The target was a STAS/SEC14 domain-containing protein from Burkholderiales.

Target sequence (possibly a single domain): MTSLPTDRLCSSDFTEGGFRPHGEFSCWMDGDLLVWESRGPFNVEALQAFSRTRQAAFARWQLDDRPLAAVMHWVGSALMSPEAFALYEQAFEAFIVSRHNYVAVAWVGGPDVEGLDFMRSRFAPVFERHGLAFAVFTDMDSARRWARPRLTEAQQAALPP

Starting minibinder sequence: MKVKLRINGEIKTLKDLGIDVDDADIEGLYLDENEKKYKVMIFSKDGKHYIKTFSKDNDVTIV

The predicted pose of the binder on its target:
């Protein structure tokens, strides 16, 4: 595990007492891309912390007012419990309903990531019904090369003629 | 925490399933239609996870 950027947010900083969260999310900006490292598997408490982390990220990097593309790097496991996934879906839909500029999400994960294909099949309909381009890669560079042009196109489309 | 499964009418503890941990939580029961299996996710206090699978021909519930 090479260095993570120092200007990052970690879900471990957004947990509350009660049941222990399993799994952790970290995020940072790579230029204009929002990048996540996600270390599963995840219970409900981890997804509660994720939601707070995302809110903080949007405030910290002023993401509400501009086109958005994200890269999610899965490490170890992508599995979410049924309750954790239900929370993710509910929170994502509440989050996305006021946005029309979230344009692309790329996943990165190799064949050693537990449950990646299973969770891919569950997430894909969520992204598709909200118009997000979605693709899965085995390496970060491929994911970035796929995501950046889509973000650039959205930024150009947002400019006045 | 003494969460258990009922499998075909018989109560099974985590120890009965080969999981010997002090504190754990059973968070979910999937039916994986592609593999035709129930999947049960179990999270231990020490940060480990376990996935136990059963053929869809079993009657599996969380108790």
């Amino acid at each position: 595990m090479t260095s993570l950027p120092t200007d990052r947010l970690c879900s471990s900083d957004f947990t509350e007492g009660g049941f222990r969260p399993h799994g952790e999310f970290s995020c940072w900006m790579d230029g204009d891309l929002l990048v996540w490292e996600s270390r599963g598997p995840f219970n409900v408490e981890a997804l509660q912390a994720f939601s707070r982390t995302r809110q903080a990220a949007f405030a910290r990097w002023q993401l509400d007012d501009r086109p958005l593309a994200a890269v999610m790097h899965w490490v170890g496991s992508a599995l979410m419990s049924p309750e954790a996934f239900a929370l993710y879906e509910q929170a994502f839909e509440a989050f996305i309903v006021s946005r029309h500029n979230y344009v692309a999400v790329a996943w990165v994960g190799g064949p050693d990531v537990e449950g990646l294909d299973f969770m891919r099949s569950r997430f894909a309909p969520v992204f598709e019904r909200h118009g997000l381009a979605f693709a899965v890669f085995t390496d970060m560079d491929s994911a970035r090369r796929w995501a950046r042009p889509r973000l650039t196109e959205a930024q150009q489309a947002a400019l006045p003629p | 925490m003494k969460v258990k499964l009922r499998i075909n009418g018989e109560i099974k503890t985590l120890k009965d399933l080969g999981i010997d941990v002090d504190d754990a939580d059973i968070e979910g029961l999937y039916l994986d239609e592609n593999e035709k299996k129930y999947k049960v996710m179990i999270f231990s206090k020490d940060g480990k996870h376990y996935i136990k699978t059963f053929s869809k021909d079993n009657d599996v519930t969380i108790v």

All structures and binding outcomes here came from computational prediction, and none was measured.

Round 1 tried G47Q, in the binder's fourth strand, and the prediction showed no real change. Neither version could be placed on the target with confidence, so there were no reliable contacts to compare. The starting design remained the reference, the best so far and the basis for the next substitution.

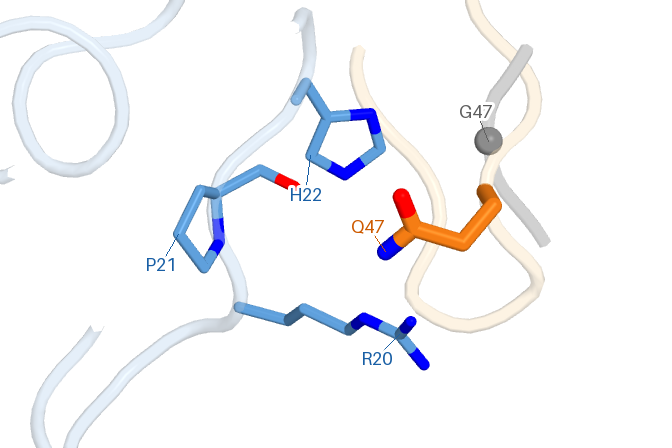
G47Q near target Arg20, Pro21 and His22, with the old side chain in gray, the new one in orange and target residues in blue. Only one of the repeated predictions is pictured each time, with dashes for its possible hydrogen bonds; the text counts only contacts that most of the models share.

In round 2, Y30L in the second strand was predicted to be damaging and was dropped. It exchanged an aromatic ring and its hydroxyl for a smaller aliphatic group, but with both binding modes uncertain, contacts could not explain the loss.

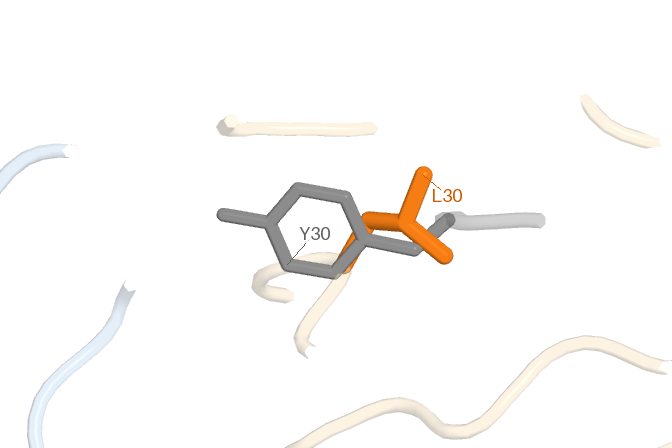
Y30L, with the old binder laid onto the new pose and no target residue close enough to draw.

Round 3 made K39Y in the third strand, which came out ahead in the prediction. The binder now had a credible position on the target, with Tyr39 resting against target Leu79 and Phe118. An aromatic ring probably suited these hydrophobic neighbours better than a flexible, charged lysine. This design became the reference.

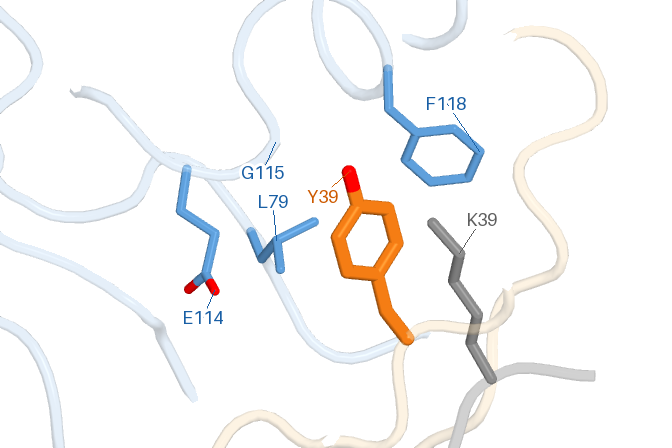
K39Y with target Leu79, Glu114, Gly115 and Phe118.

H49Y, in round 4, was predicted to be tolerated, with no clear gain. Histidine and tyrosine at this fourth-strand position both lay against target Pro41, so one ring apparently did the same job as the other. The reference kept His49.

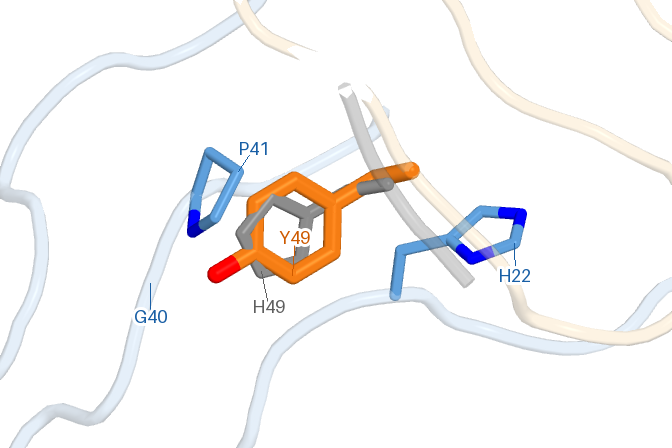
H49Y with target His22, Gly40 and Pro41.

With Y30F in round 5, the binder was predicted to bind more weakly. Its Tyr30 had hydrogen-bonded to the backbone of target Met80 while touching Met80, Pro82 and Phe118, and the phenylalanine version could not be placed reliably. Only the hydroxyl had been removed, which suggested that a hydrogen-bonding group mattered here. Tyr30 stayed.

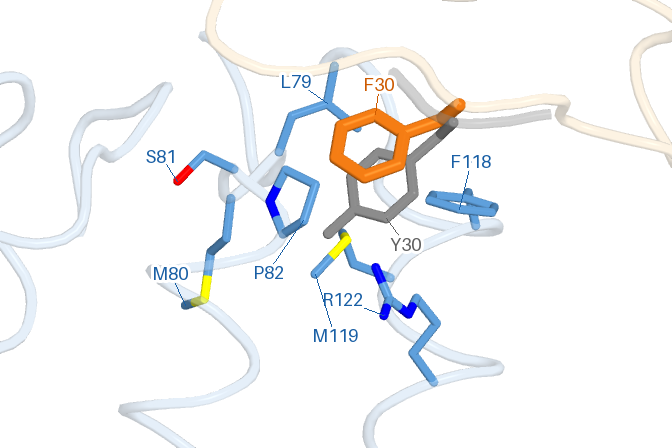
Y30F with target Leu79, Met80, Ser81, Pro82, Phe118, Met119 and Arg122.

Round 6 tested F43Y in the third strand, and it fell behind in the prediction. The binder's Phe43 had nestled among target His22, Pro41, Phe42 and Asn43, whereas tyrosine left the binding mode uncertain. The site may have lacked room or a partner for the added hydroxyl, and the substitution was discarded.

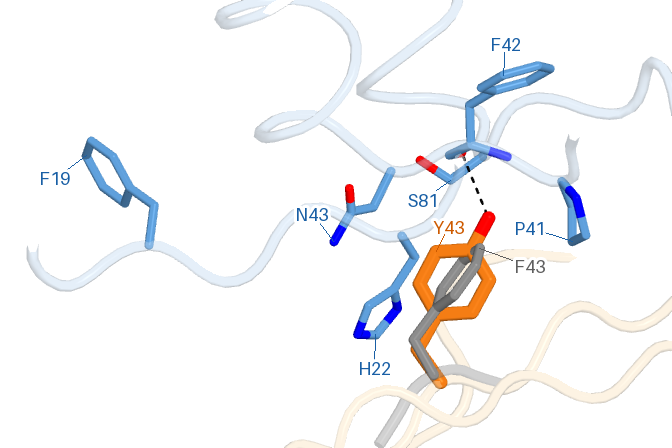
F43Y with target Phe19, His22, Pro41, Phe42, Asn43 and Ser81.

L29F, the second-strand substitution of round 7, was predicted to be severely damaging. The binder's Leu29 had only grazed target Pro82, and that contact hardly explained why the variant lost a dependable pose. The bulkier ring might have disturbed the binder's own fold. Leu29 was retained.

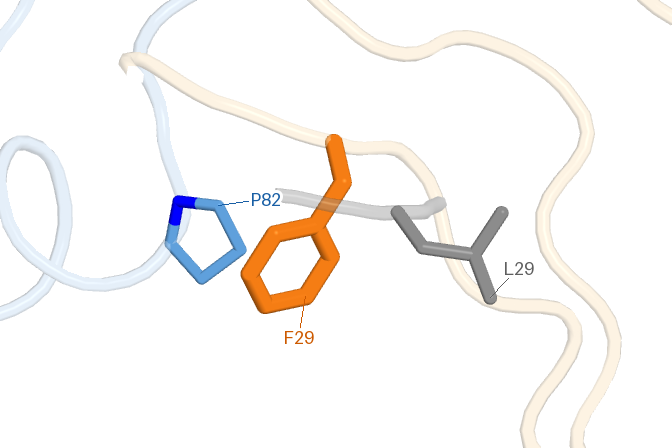
L29F beside target Pro82, with the variant laid onto the earlier design's pose.

Round 8 brought M41Y, in the third strand, and predicted binding was much weaker. The binder's Met41 had lain along target Leu79, Met80 and Ser81, while the tyrosine version had no trustworthy placement. A rigid ring tipped with a polar group may have fitted poorly where a nonpolar side chain had sat. The reference was unchanged.

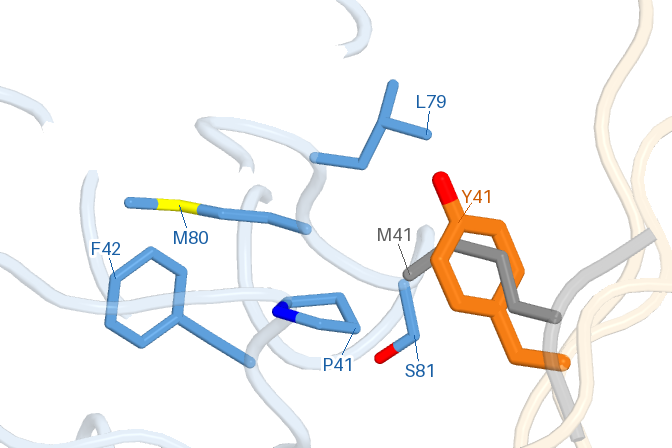
M41Y with target Pro41, Phe42, Leu79, Met80 and Ser81.

In round 9, G47F was predicted to be advantageous. The binder's Gly47 had only brushed target Arg20 and His22, but phenylalanine settled against Arg20. Arginine offers a long aliphatic stem and a flat charged head, both good partners for a ring, which could account for the gain. The new reference carried K39Y and G47F.

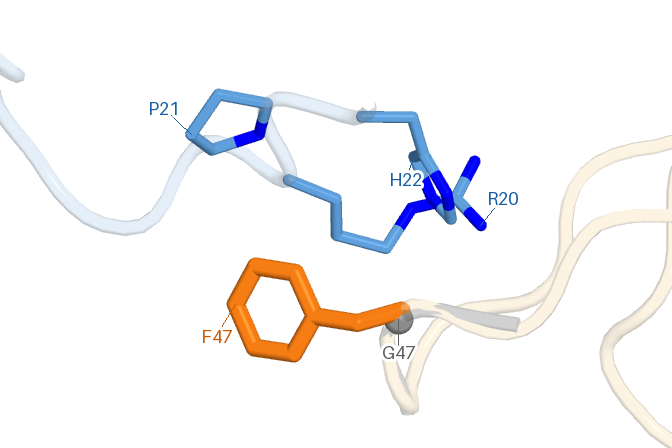
G47F with target Arg20, Pro21 and His22.

Round 10 combined K45N and F47L, and came out far behind in the prediction. In the binder's loop, Lys45 had made only glancing contact with target Arg20, whereas Asn45 touched target Phe19 and hydrogen-bonded to the Arg20 backbone. Leu47 still leaned on Arg20, but binder Glu27 now sat near target Glu83. That like-charge approach or the missing ring may have outweighed the new contacts. The two substitutions could not be judged separately, and neither was kept.

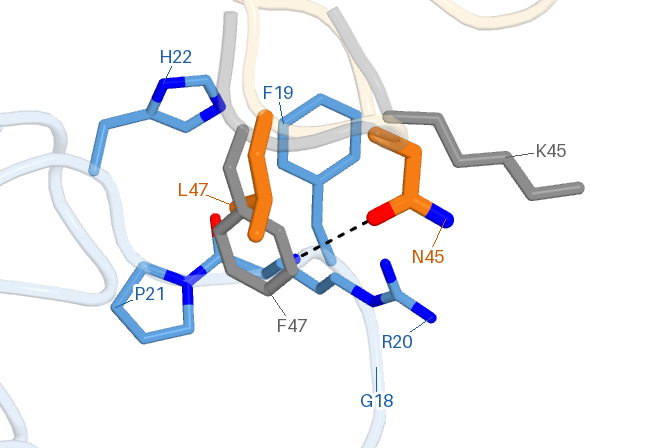
F47L and K45N with target Gly18, Phe19, Arg20, Pro21 and His22.

The round 11 pair, D16E and F47G, was predicted to bind far more weakly. Binder loop position 16 had no lasting contact with the target in either form. Glycine at 47 gave up the ring's contact with target Arg20 and only skimmed Arg20 and His22. Binder Lys48 gained a backbone hydrogen bond to His22, but binder Glu27 again approached target Glu83. Undoing the previous gain probably contributed, although D16E could not be cleared. Both were set aside.

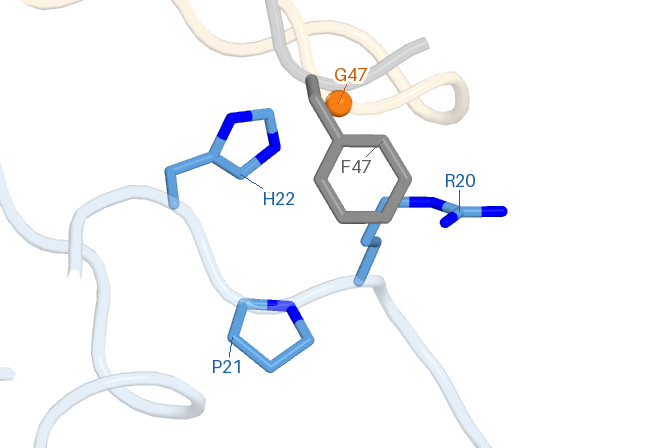
F47G with target Arg20, Pro21 and His22.

Round 12 paired F43L with F47R, a combination predicted to be highly damaging and not carried forward. The binder lost its well-defined position, having given up both the ring among target His22, Pro41, Phe42 and Asn43 and the ring against target Arg20. An arginine near Arg20 might also have been repelled, but either substitution could have been responsible.

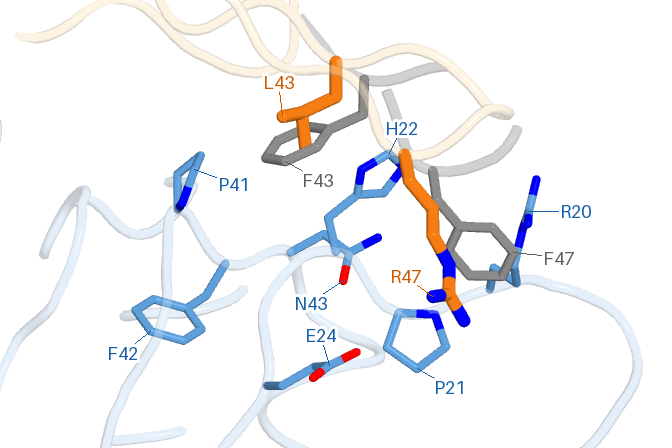
F43L and F47R with target Arg20, Pro21, His22, Glu24, Pro41, Phe42 and Asn43.

K45R and F47L together, in round 13, came out behind in the prediction. The binder's Arg45 reached the backbone of target Gly18 with a hydrogen bond, and Leu47 kept contact with target Arg20. The loss was smaller than in round 10, so arginine seemed preferable to asparagine at 45 alongside Leu47. Leucine may have been a poorer partner for Arg20 than phenylalanine, though it was never tested alone. The reference stood.

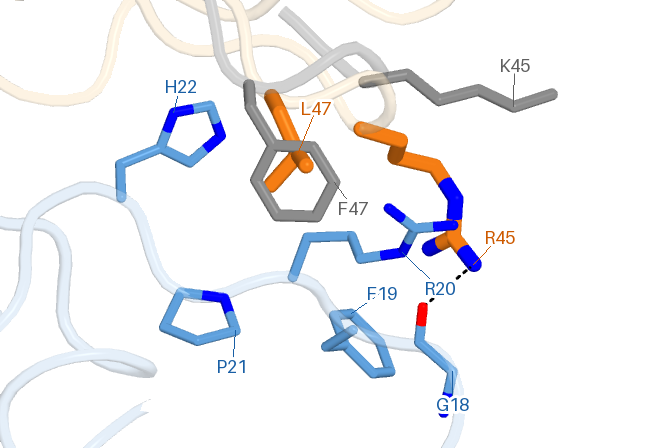
F47L and K45R with target Gly18, Phe19, Arg20, Pro21 and His22.

Round 14 tried F43L by itself, and the prediction was for much weaker binding. With leucine replacing the ring that had met target His22, Pro41, Phe42 and Asn43, the binder could no longer be positioned with confidence. This substitution was therefore enough to produce a loss like that of round 12. Taken with F43Y, it suggested that the site needed phenylalanine's particular shape and nonpolar edge, so Phe43 stayed.

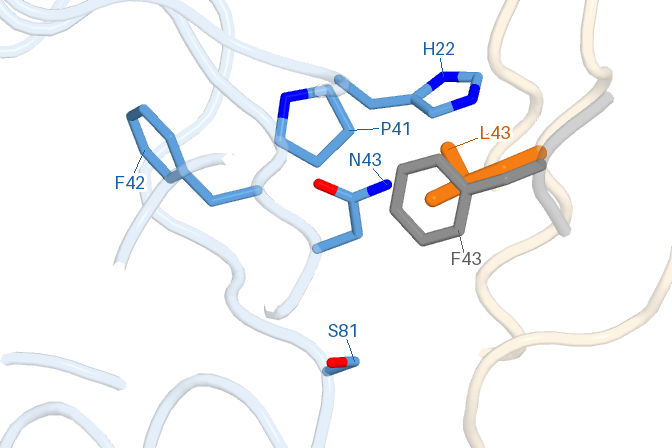
F43L with target His22, Pro41, Phe42, Asn43 and Ser81.

In round 15, Y30E with F43L landed far behind in the prediction and was rejected. The binder's Tyr30 had bonded to the target's Met80 backbone and lain against Pro82, Phe118 and Arg122, while the variant had no reliable pose. Glutamate would be expected to replace those ring contacts poorly, but F43L was already so costly that the effect of Y30E remained unknown.

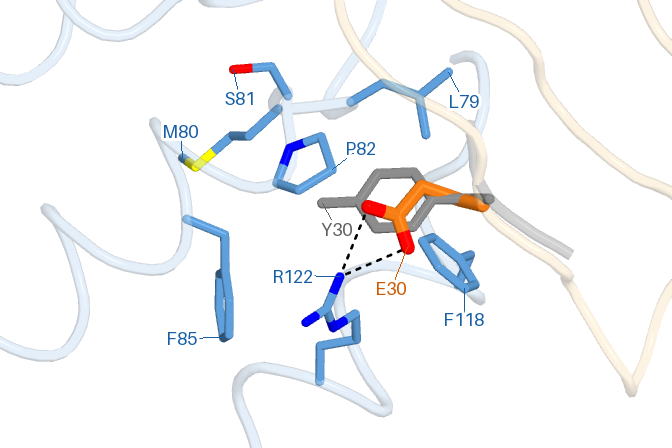
Y30E with target Leu79, Met80, Ser81, Pro82, Phe85, Phe118 and Arg122.

Y30W, in round 16, was predicted to be tolerated, finishing about level with the reference. Tryptophan preserved the hydrogen bond to the target's Met80 backbone and the contacts with Pro82, Phe118 and Arg122, and also reached Ser81 and Phe85. Binder Glu27 newly touched target Asn43 and Val44, bonding to the Val44 backbone. The extra contacts brought no clear benefit, so Tyr30 was kept. Tyrosine and tryptophan can both donate a hydrogen bond from an aromatic side chain, which plausibly set them apart from phenylalanine and leucine.

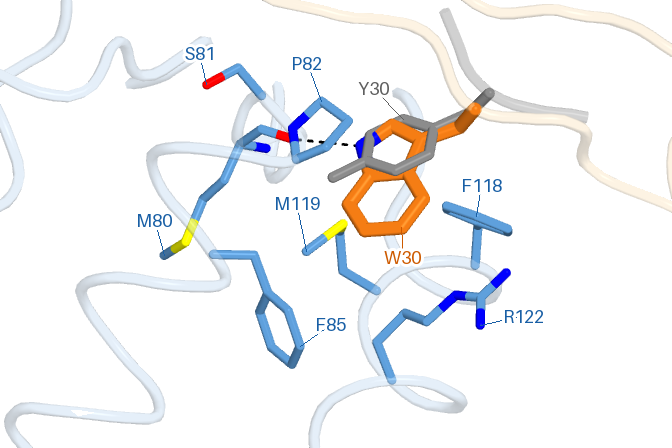
Y30W with target Met80, Ser81, Pro82, Phe85, Phe118, Met119 and Arg122.

Round 17 introduced F47G and H49G, and the design was predicted to bind more tightly. The binder's side-chain contacts from these positions to target Arg20 and Pro41 disappeared. Instead, both glycines hydrogen-bonded through their backbones to target His22, while binder Ser44 lost its own backbone bond to that residue. Binder Lys45 also gained a backbone-to-backbone bond with Arg20.

Removing the side chains may have let the fourth strand lie closer to the target loop. Because F47G restored the original residue, this design differed from the round 3 reference only by H49G, which pointed to Gly49 as the useful change when position 47 was glycine. It became the reference.

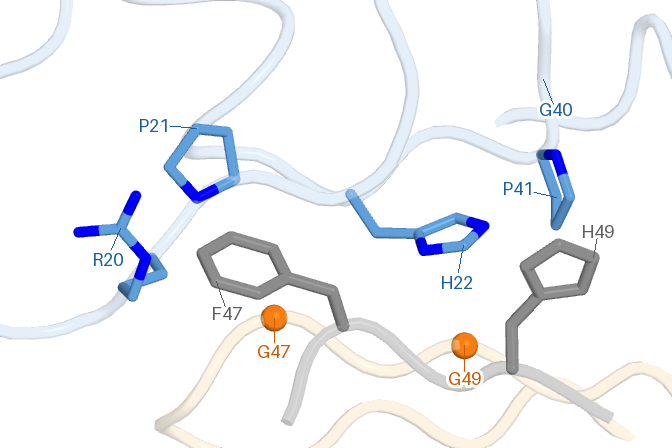
F47G and H49G with target Arg20, Pro21, His22, Gly40 and Pro41.

Round 18 tested M41F, which made little difference to the prediction and was not adopted. The binder's Phe41 kept methionine's contacts with target Leu79, Met80 and Ser81 and added Pro82. Binder Glu27 picked up target Asn43 and Val44 as in round 16, but binder Phe43 lost touch with target Pro41. Since a ring fitted here, the trouble with M41Y may have been its hydroxyl, although that was tested on an earlier reference.

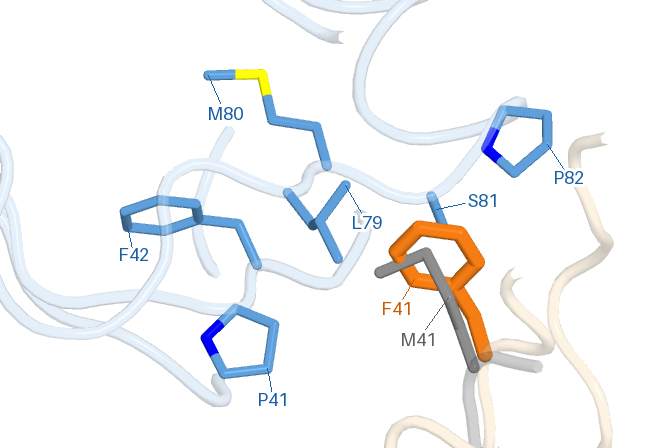
M41F with target Pro41, Phe42, Leu79, Met80, Ser81 and Pro82.

Round 19 put Y30W and M41F together, and predicted binding was again about the same. Each ring made the contacts it had made alone, and binder Glu27 again met target Asn43 and Val44. Meanwhile, binder Phe43 lost target Pro41, and binder Ile51 lost target Leu79 and Glu114. The larger side chains seemed to redistribute contact without improving the overall fit, and the reference held.

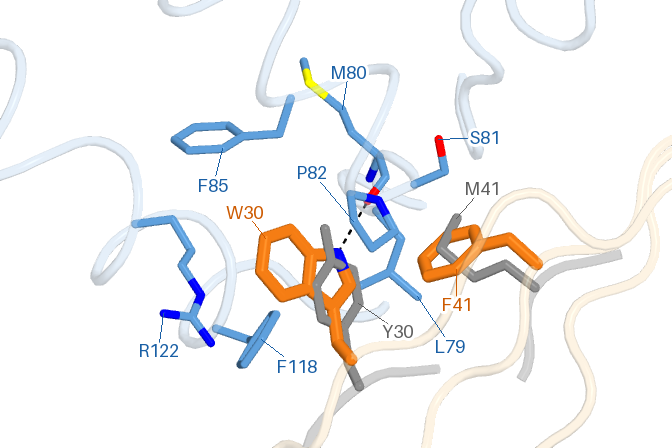
Y30W and M41F with target Leu79, Met80, Ser81, Pro82, Phe85, Phe118 and Arg122.

The best design overall was that of round 17, which differed from the start only by K39Y and H49G. It came out far ahead of the starting design in the prediction, with a confidently modelled interface.

Final sequence: MKVKLRINGEIKTLKDLGIDVDDADIEGLYLDENEKKYYVMIFSKDGKGYIKTFSKDNDVTIV

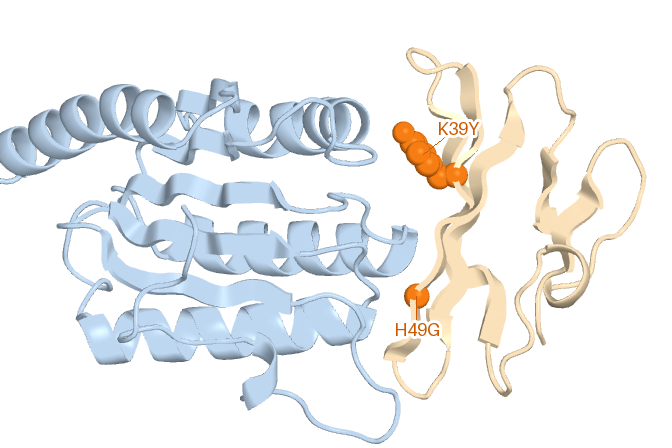
The whole final complex, with the target in pale blue, the binder in pale orange and side chains that differ from the start as orange spheres.

For this target, the predictions favored an aromatic and nonpolar face on the binder's second and third strands. Position 30 did best with a ring able to hydrogen-bond to the target's Met80 backbone while covering Pro82, Phe118 and Arg122, meaning tyrosine or tryptophan. Binder Tyr39 was preferred to lysine beside target Leu79, and position 41 suited methionine or phenylalanine along target Leu79, Met80 and Ser81. Position 43 was the strictest, favoring phenylalanine against target His22, Pro41, Phe42 and Asn43. Binder Asp32, against target Phe118, and Ile51, against target Pro41, Leu79 and Glu114, completed this face but were never varied.

At the target's Phe19 to His22 loop, the predictions favored backbone hydrogen bonds, from binder Lys45 to Arg20 and from glycines at 47 and 49 to His22. Phenylalanine at 47 helped while His49 was present, but the glycine pair did better. They argued against phenylalanine at binder position 29, leucine or phenylalanine at 30, tyrosine at 41, tyrosine or leucine at 43 and, more tentatively, poses that brought binder Glu27 near target Glu83.